The target was an HTH LytTR-type domain-containing protein.

Target sequence: MKVEVHIDPHFQEEAVTITAPTLSARVEQVRDFVEMLDQKERLRAKKEGETYLVEARLFHRFYIENRQVVGETKDDHFILTGPLYQVSEDLPSYFLKISQSEIINTKEIDHLHFTTSGSVQIYLKNGSLAYSSRRYLKAIKEKLS

Starting minibinder sequence: GEWTYTLNLPNGYTVTVSAEADDEDPDDMEIEFEVRFGSFDIDFLVLDINQDKDDDGDVKTTITIIVKYDGKIYTITVIYSSKKKEFTFTATVQ

Predicted complex (target, then binder):
């Protein structure tokens, strides 16, 4: 399969075009992989009764409030459908679940503060503060090994 | 004591680790850490803290910070020795 990549700042959006004489299993696998990437980049999110398709990268964090999953962007709060674990599975890999009730965008971390005896404080670029624990963050390390 | 280290990543990005030890009582020692990120796409962050006492009574505190960036895994390991009252470190990439 021939692959060409063209980079030009004049392009308005990313696109993948597949040209083939037939819809083979190999072509279907490539199409399905590209569609899977696109699903993880956007979320269905509700605000004031309306449903929006919002780019995942715009969210700073997700948390549980009043038994609903709330997603926070720069200027807005949205309600997401489904439990937090499902939202976590649908997110790009740069989102980190830091407790049973909260997910953060690691690109929005400004700094961490912690002590040998205390919890982990996560300061976001927008001035928000989130908490995690040494035990919770250590468990993530064990999955990477 | 106070300690700081800046890990330089590709494209001019950095991770800065700062530490300060309150080690007046080796049996009640506390170390405060700050890890500061520049604006960049990290794929993952891990933090692990471990303390061990050796046969000579030295309490060693080991902190491991793992950052994944641009397909590579960067590991910063910081060790504080209660007897020497000093920080040592390694930084590796895989």
């Amino acid at each position: 399969m021939k692959v060409e990549v063209h980079i030009d700042p004049h392009f308005q959006e990313e696109a993948v075009t597949i040209t083939a004489p037939t819809l083979s299993a190999r072509v279907e696998q490539v199409r399905d992989f590209v569609e899977m990437l696109d699903q993880k980049e956007r979320l269905r999110a509700k605000k004031e009764g309306e449903t929006y398709l919002v780019e995942a990268r715009l969210f700073h964090r997700f948390y549980i409030e009043n038994r609903q999953v709330v997603g926070e962007t720069k200027d807005d709060h949205f309600i997401l459908t489904g439990p937090l674990y499902q939202v976590s599975e649908d997110l790009p890999s740069y989102f980190l679940k830091i407790s049973q009730s909260e997910i953060i965008n690691t690109k929005e971390i400004d700094h961490l503060h912690f002590t040998t005896s205390g919890s982990v404080q996560i300061y976001l670029k927008n001035g928000s503060l989130a908490y995690s624990s040494r035990r919770y963050l250590k468990a993530i390390k064990e999955k990477l090994s | 004591g106070e300690w700081t280290y800046t890990l330089n990543l590709p494209n001019g990005y950095t991770v800065t680790v700062s530490a300060e030890a309150d080690d007046e009582d080796p049996d009640d020692m506390e170390i405060e850490f700050e890890v500061r990120f520049g604006s960049f796409d990290i794929d993952f962050l891990v933090l692990d803290i471990n303390q061990d006492k050796d046969d000579d009574g030295d309490v060693k505190t080991t902190i491991t910070i793992i950052v994944k960036y641009d397909g590579k895994i960067y590991t910063i390991t910081v060790i504080y020795s209660s007897k020497k009252k000093e920080f040592t470190f390694t930084a590796t990439v895989q």

All structures and binding outcomes here were computed from models, not measured.

Round 1 tried F40Y, and against the target this variant was predicted to perform better than the starting design. In a binder loop, F40 had grazed target K107, while Y40 grazed target K125 instead. Such faint contacts did not explain the gain. F40Y was carried forward.

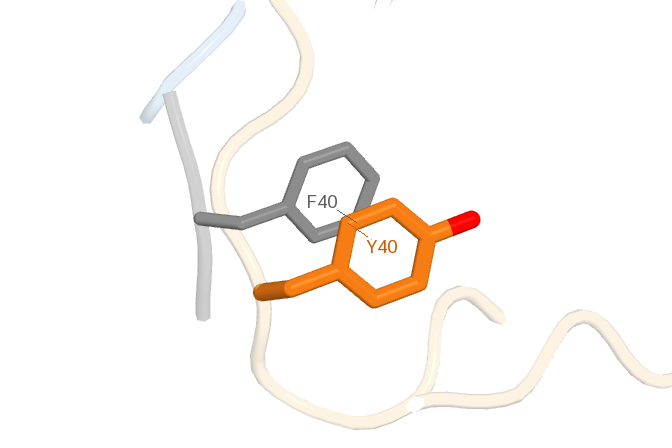
F40Y, with the old side chain gray and the new one orange; target residues, blue in other close-ups, were too distant to draw. Throughout, dashed lines are the polar contacts of just the one model drawn; a bond that most other predictions lack is treated as absent in the text.

In round 2, the thing to know about R36E+F37N+D43E was that it greatly weakened the predicted interaction. On binder strand 3, R36 had formed a salt bridge with target D110, and F37 had rested against target I109 and L112. On strand 4, D43 had paired with target K107. The variant could not be placed reliably on the target. Charge repulsion at 36 and lost hydrophobic contact at 37 were plausible causes, though neither was isolated.

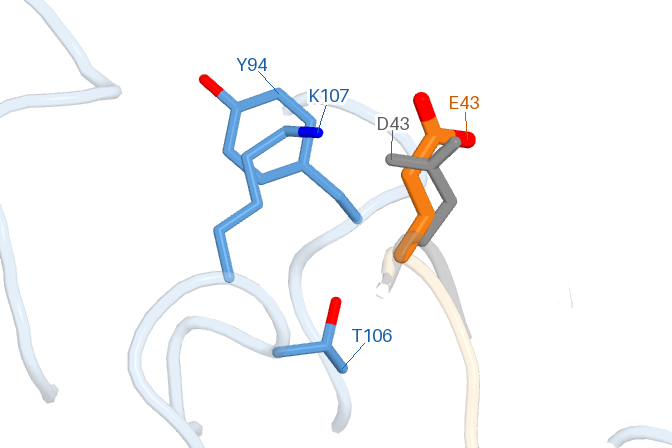
D43E near target Y94, T106 and K107, with the variant laid onto the earlier design's pose.

Round 3's T61Q yielded a binder expected to grip the target less firmly than the best design so far. On strand 5, T61 had only brushed target T116, whereas the longer glutamine lay against it and made a hydrogen bond. The added contact did not account for the decline.

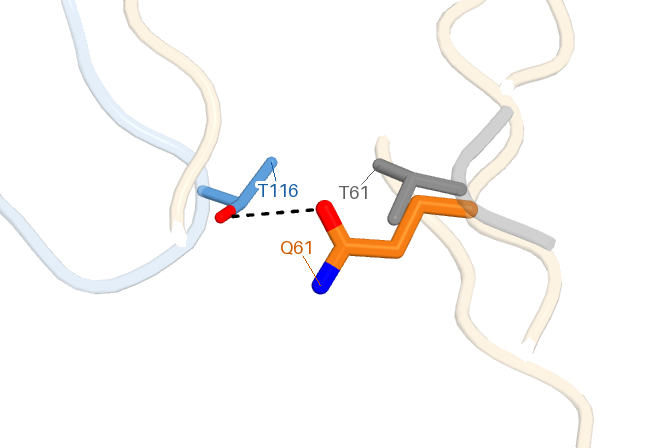
T61Q beside target T116.

The V46M variant of round 4 was predicted to perform on par with the best design so far, and was not kept. On strand 4, V46 had contacted target I140 and K141, while methionine reached K138 and K141. Binder F44 gained hydrophobic contacts as I42 lost its hold on target T106, so the changes may have offset each other.

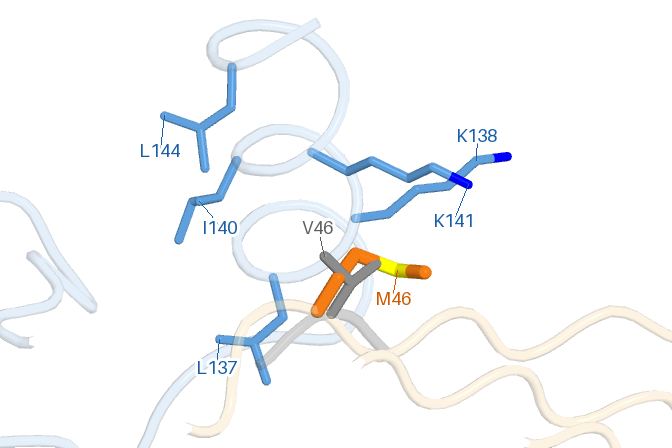
V46M among target L137, K138, I140, K141 and L144.

Round 5 tested I42R, which sharply weakened the modelled interaction. In the loop before strand 4, I42 had leaned on target T106 and hydrogen-bonded to it through its own backbone. Arginine bonded to the backbone of target T106 and I109, but binder D43 lost its bond to T106 and salt bridges shifted elsewhere. A positive charge beside target K107 may have cost more than the new bonds returned.

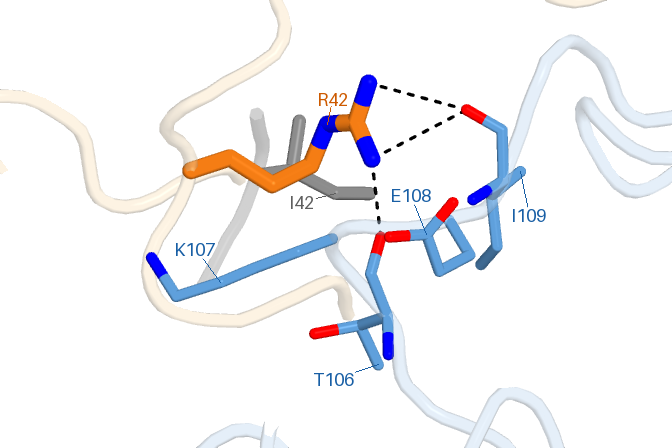
I42R with target T106, K107, E108 and I109.

In round 6, V35N+R36S+D43Q gave a binder predicted to hold the target far less firmly than the best design so far. Binder V35 had paired backbones with target L112 and touched F114, while R36 and D43 had formed salt bridges with target D110 and K107, respectively. No dependable complex emerged. Removing two charges and a hydrophobic, strand-favoring valine offered several possible causes.

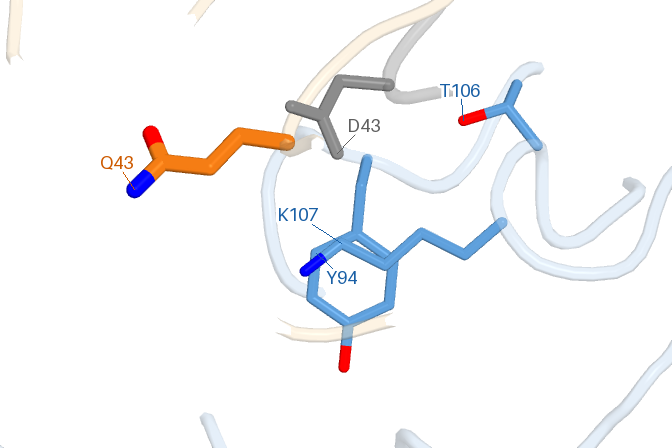
D43Q near target Y94, T106 and K107.

Round 7's D43L variant was computed to perform far worse than the best design so far. The aspartate's salt bridge to target K107 and backbone hydrogen bond to T106 gave way to glancing contacts with target S93, Y94 and T106. Binder D41 switched from target K125 to K107, apparently without compensating. This single substitution suggested that negative charge mattered at 43.

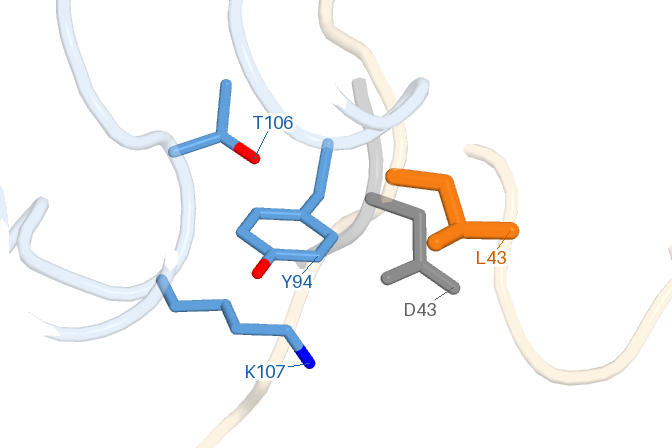
D43L near target Y94, T106 and K107.

The thing to know about round 8's L47R+D48S+I49T was that it severely weakened predicted binding. On strand 4, L47 had nestled among target F114, V120 and L137, D48 had paired with target K138 and K141, and I49 had met target F114 and R134. The variant had no trustworthy placement. Putting arginine into a hydrophobic patch was a likely problem, but the other substitutions could have contributed.

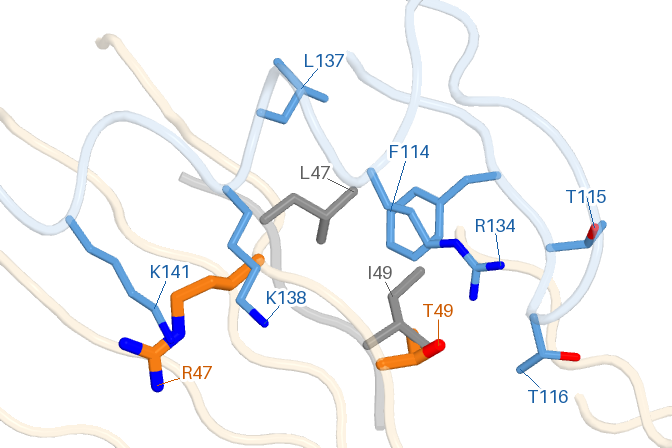
L47R and I49T laid onto the earlier design's pose, near target residues including F114, R134 and L137.

Round 9's E34R+F37P+I63R yielded a binder with a far looser predicted grip than the best design so far, and a different pose. Binder R34 gained a salt bridge to target D110, and R63 bonded to the backbone of target F114, a residue that I63 had packed against. P37 made no lasting contact. Proline lacks the backbone NH used in strand pairing, which may explain why the bond from position 37 to target D110 disappeared.

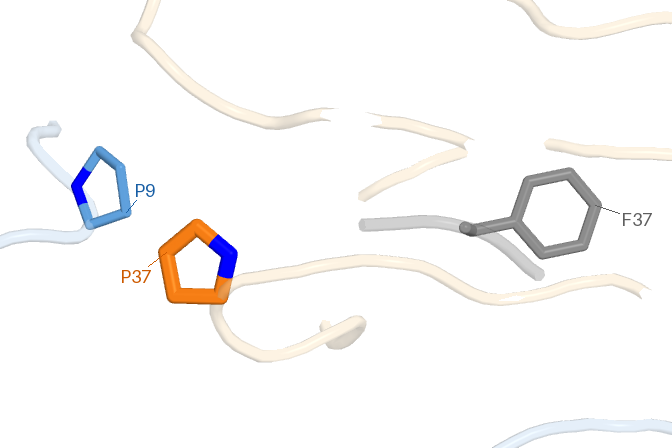
F37P near target P9, with the old binder laid onto the new pose.

In round 10, the F44L+I63V+I66V variant was predicted to perform worse than the best design so far. All three side chains shrank. Binder position 44 traded target L144 for I109, V63 still met target F114, and position 66 lost its contact with target L144. Thinner coverage of the helix bearing L144 was one possible reason.

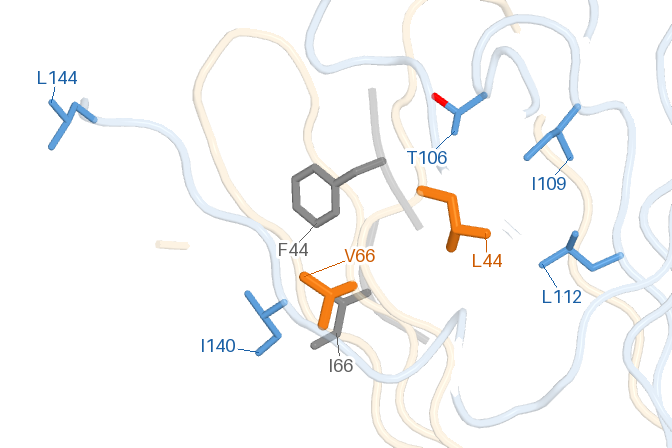
F44L and I66V with target T106, I109, L112, I140 and L144.

Round 11 combined V35F+V46A+L47V, which greatly weakened the computed interaction. Binder F35 kept valine's contacts, but A46 no longer reached target I140. V47 picked up target L112 while losing V120 and the backbone bond to L137. A less well filled hydrophobic patch may have been responsible, although the effects could not be separated.

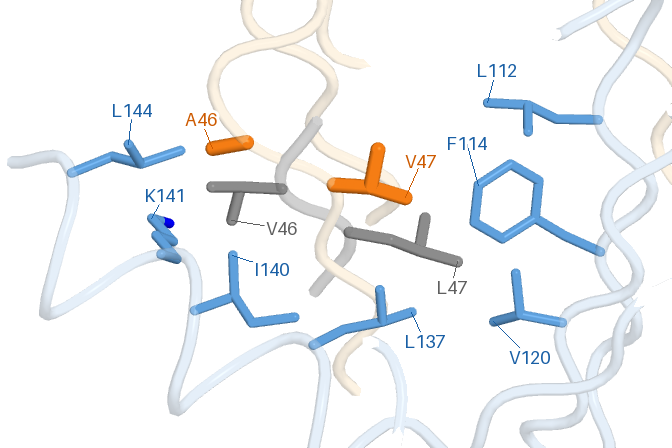
L47V and V46A near target residues including F114, V120, L137 and I140.

In round 12, E32V produced a binder expected to grip less firmly than the best design so far. On strand 3, valine preserved the packing against target H113 and T115 but could not reproduce glutamate's hydrogen bond to H113. That polar contact therefore seemed useful.

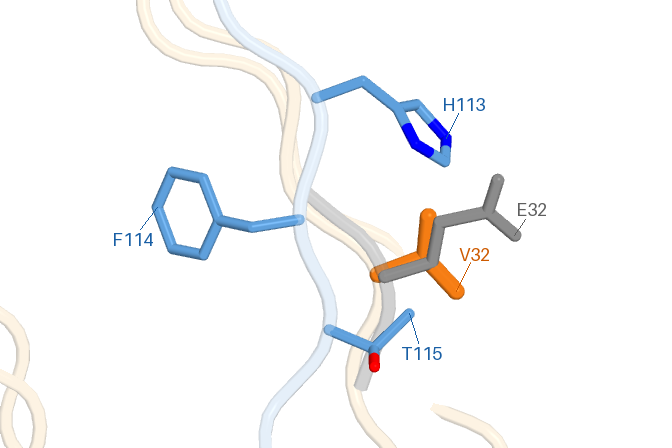
E32V beside target H113, F114 and T115.

Round 13's I42H+L45F+D48E variant performed worse in the model than the best design so far. Binder H42 bonded to the backbone of target T106, and F45 extended its contacts from target L112 to T106 and I109. However, E48 kept only the salt bridge to target K141, and binder D43 lost its bridge to target K107. The lost charge pairs may have outweighed the added packing.

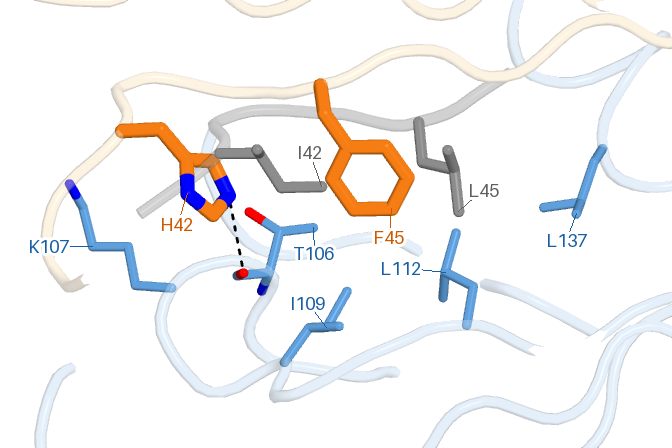
L45F and I42H with target T106, K107, I109, L112 and L137.

The thing to know about F33Y, in round 14, was that it drastically weakened the predicted interaction. In the middle of strand 3, F33 had engaged target F114 through both backbone hydrogen bonding and side-chain packing. With one added hydroxyl, the binder could no longer be docked with confidence, suggesting a snug, nonpolar site with no room or partner for that group.

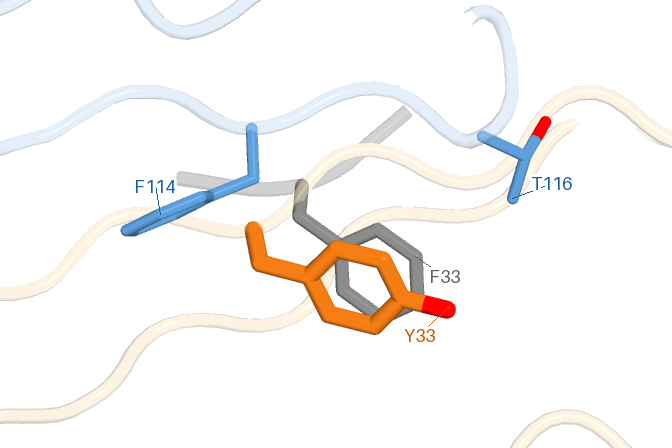
F33Y near target F114 and T116.

Round 15's M29P+D43E+V46G yielded a binder predicted to grip more firmly than the best design so far, which still carried only F40Y. Binder loop position 29 stayed at the fringe of target T116. E43 lay against target Y94 and K107, keeping the negative charge though not the salt bridge, and G46 gave up contact with target I140 and K141. Meanwhile binder F44 gained target L96 and I109, and V35 gained target L112. Strand 4 may have settled into a better fit, but no one substitution could be credited. All three were carried forward.

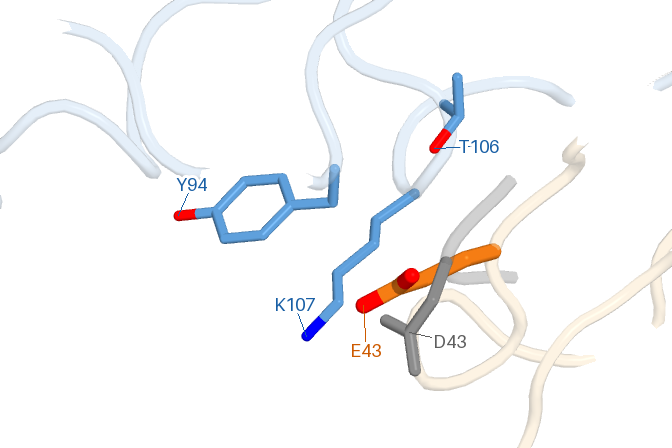
D43E with target Y94, T106 and K107.

In round 16, the S39R+E43F+F44I variant was predicted to perform far worse than the best design so far. Binder loop position 39 still only skimmed target K125, and F43 kept glutamate's neighbors without its charge. F44 had spanned target L96, I109, L112 and L137, whereas isoleucine reached only T106. Losing that cluster, the acid at 43, or both could explain the drop.

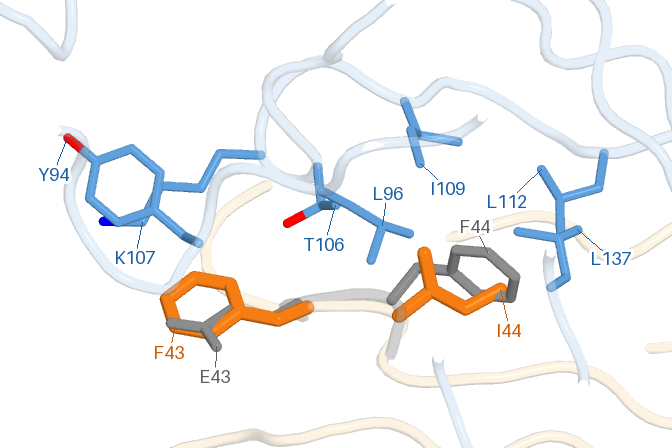
F44I and E43F near target residues including Y94, L96, K107, I109 and L112.

Round 17 introduced Y40S+L45V+I66Y, which strengthened the predicted interaction. Binder S40 largely let go of target K125, and V45 drew back from target L144. On strand 5, Y66 took over the L144 contact, where I66 had been touching target K141. The larger ring may have complemented the smaller residue at 45, though neither was tested alone. All three substitutions were kept.

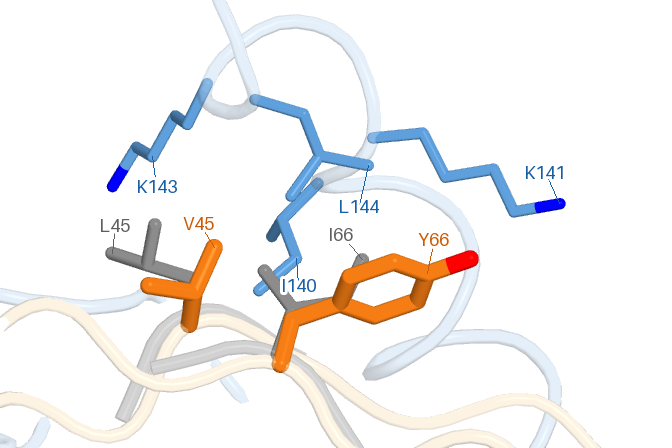
L45V and I66Y with target I140, K141, K143 and L144.

In round 18, E30R gave a binder expected to grip about as firmly as the best design so far. At the start of strand 3, E30 had hydrogen-bonded to target T115, T116 and S117, while arginine scarcely reached T116. Those bonds apparently added little, perhaps because water competes well at the rim of an interface. E30 was retained.

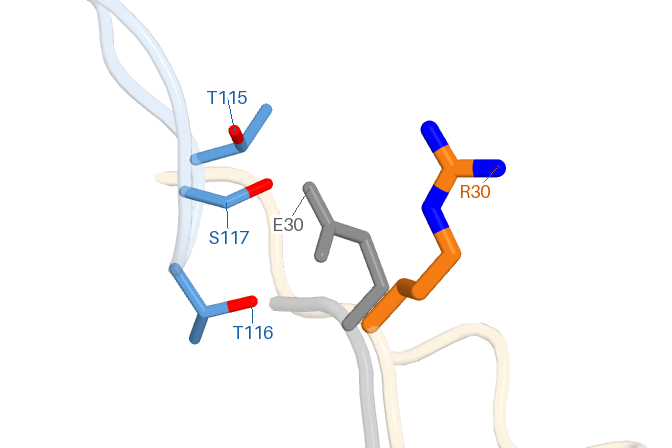
E30R beside target T115, T116 and S117.

The best design overall came from round 17 and differed from the start by M29P+F40S+D43E+L45V+V46G+I66Y. It was predicted to bind far better than the starting design, with a confidently modelled interface.

Final sequence: GEWTYTLNLPNGYTVTVSAEADDEDPDDPEIEFEVRFGSSDIEFVGLDINQDKDDDGDVKTTITIYVKYDGKIYTITVIYSSKKKEFTFTATVQ

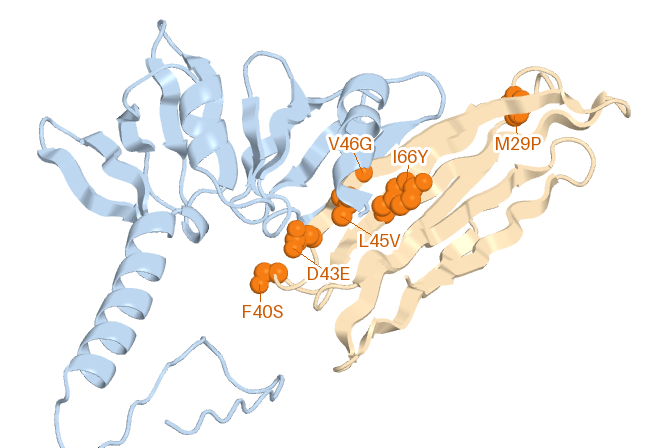
The whole final complex, with the target pale blue, the binder pale orange and side chains that differ from the start as orange spheres.

The predictions favored a binder whose strand 3 paired with the target backbone, joining I31, F33, V35 and F37 to target T116, F114, L112 and D110, respectively. Hydrophobic side chains carried much of the interface: binder F33, V35, L47, I49 and I63 surrounded target F114, F44 covered target L96, I109, L112 and L137, and Y66 and I73 met target L144. The preferred polar residues were glutamate at 32 for target H113 and an acid at 43 near target K107. Arginine at 36 suited target D110, although it was changed only in combinations. Binder positions 30, 40 and 46 were more forgiving.

The models disfavored tyrosine at 33, valine at 32, arginine at 42, leucine at 43 and glutamine at 61, along with combinations that put polar residues into the hydrophobic patch or proline into the paired strand. Extra hydrogen bonds alone were no assurance of better predicted binding.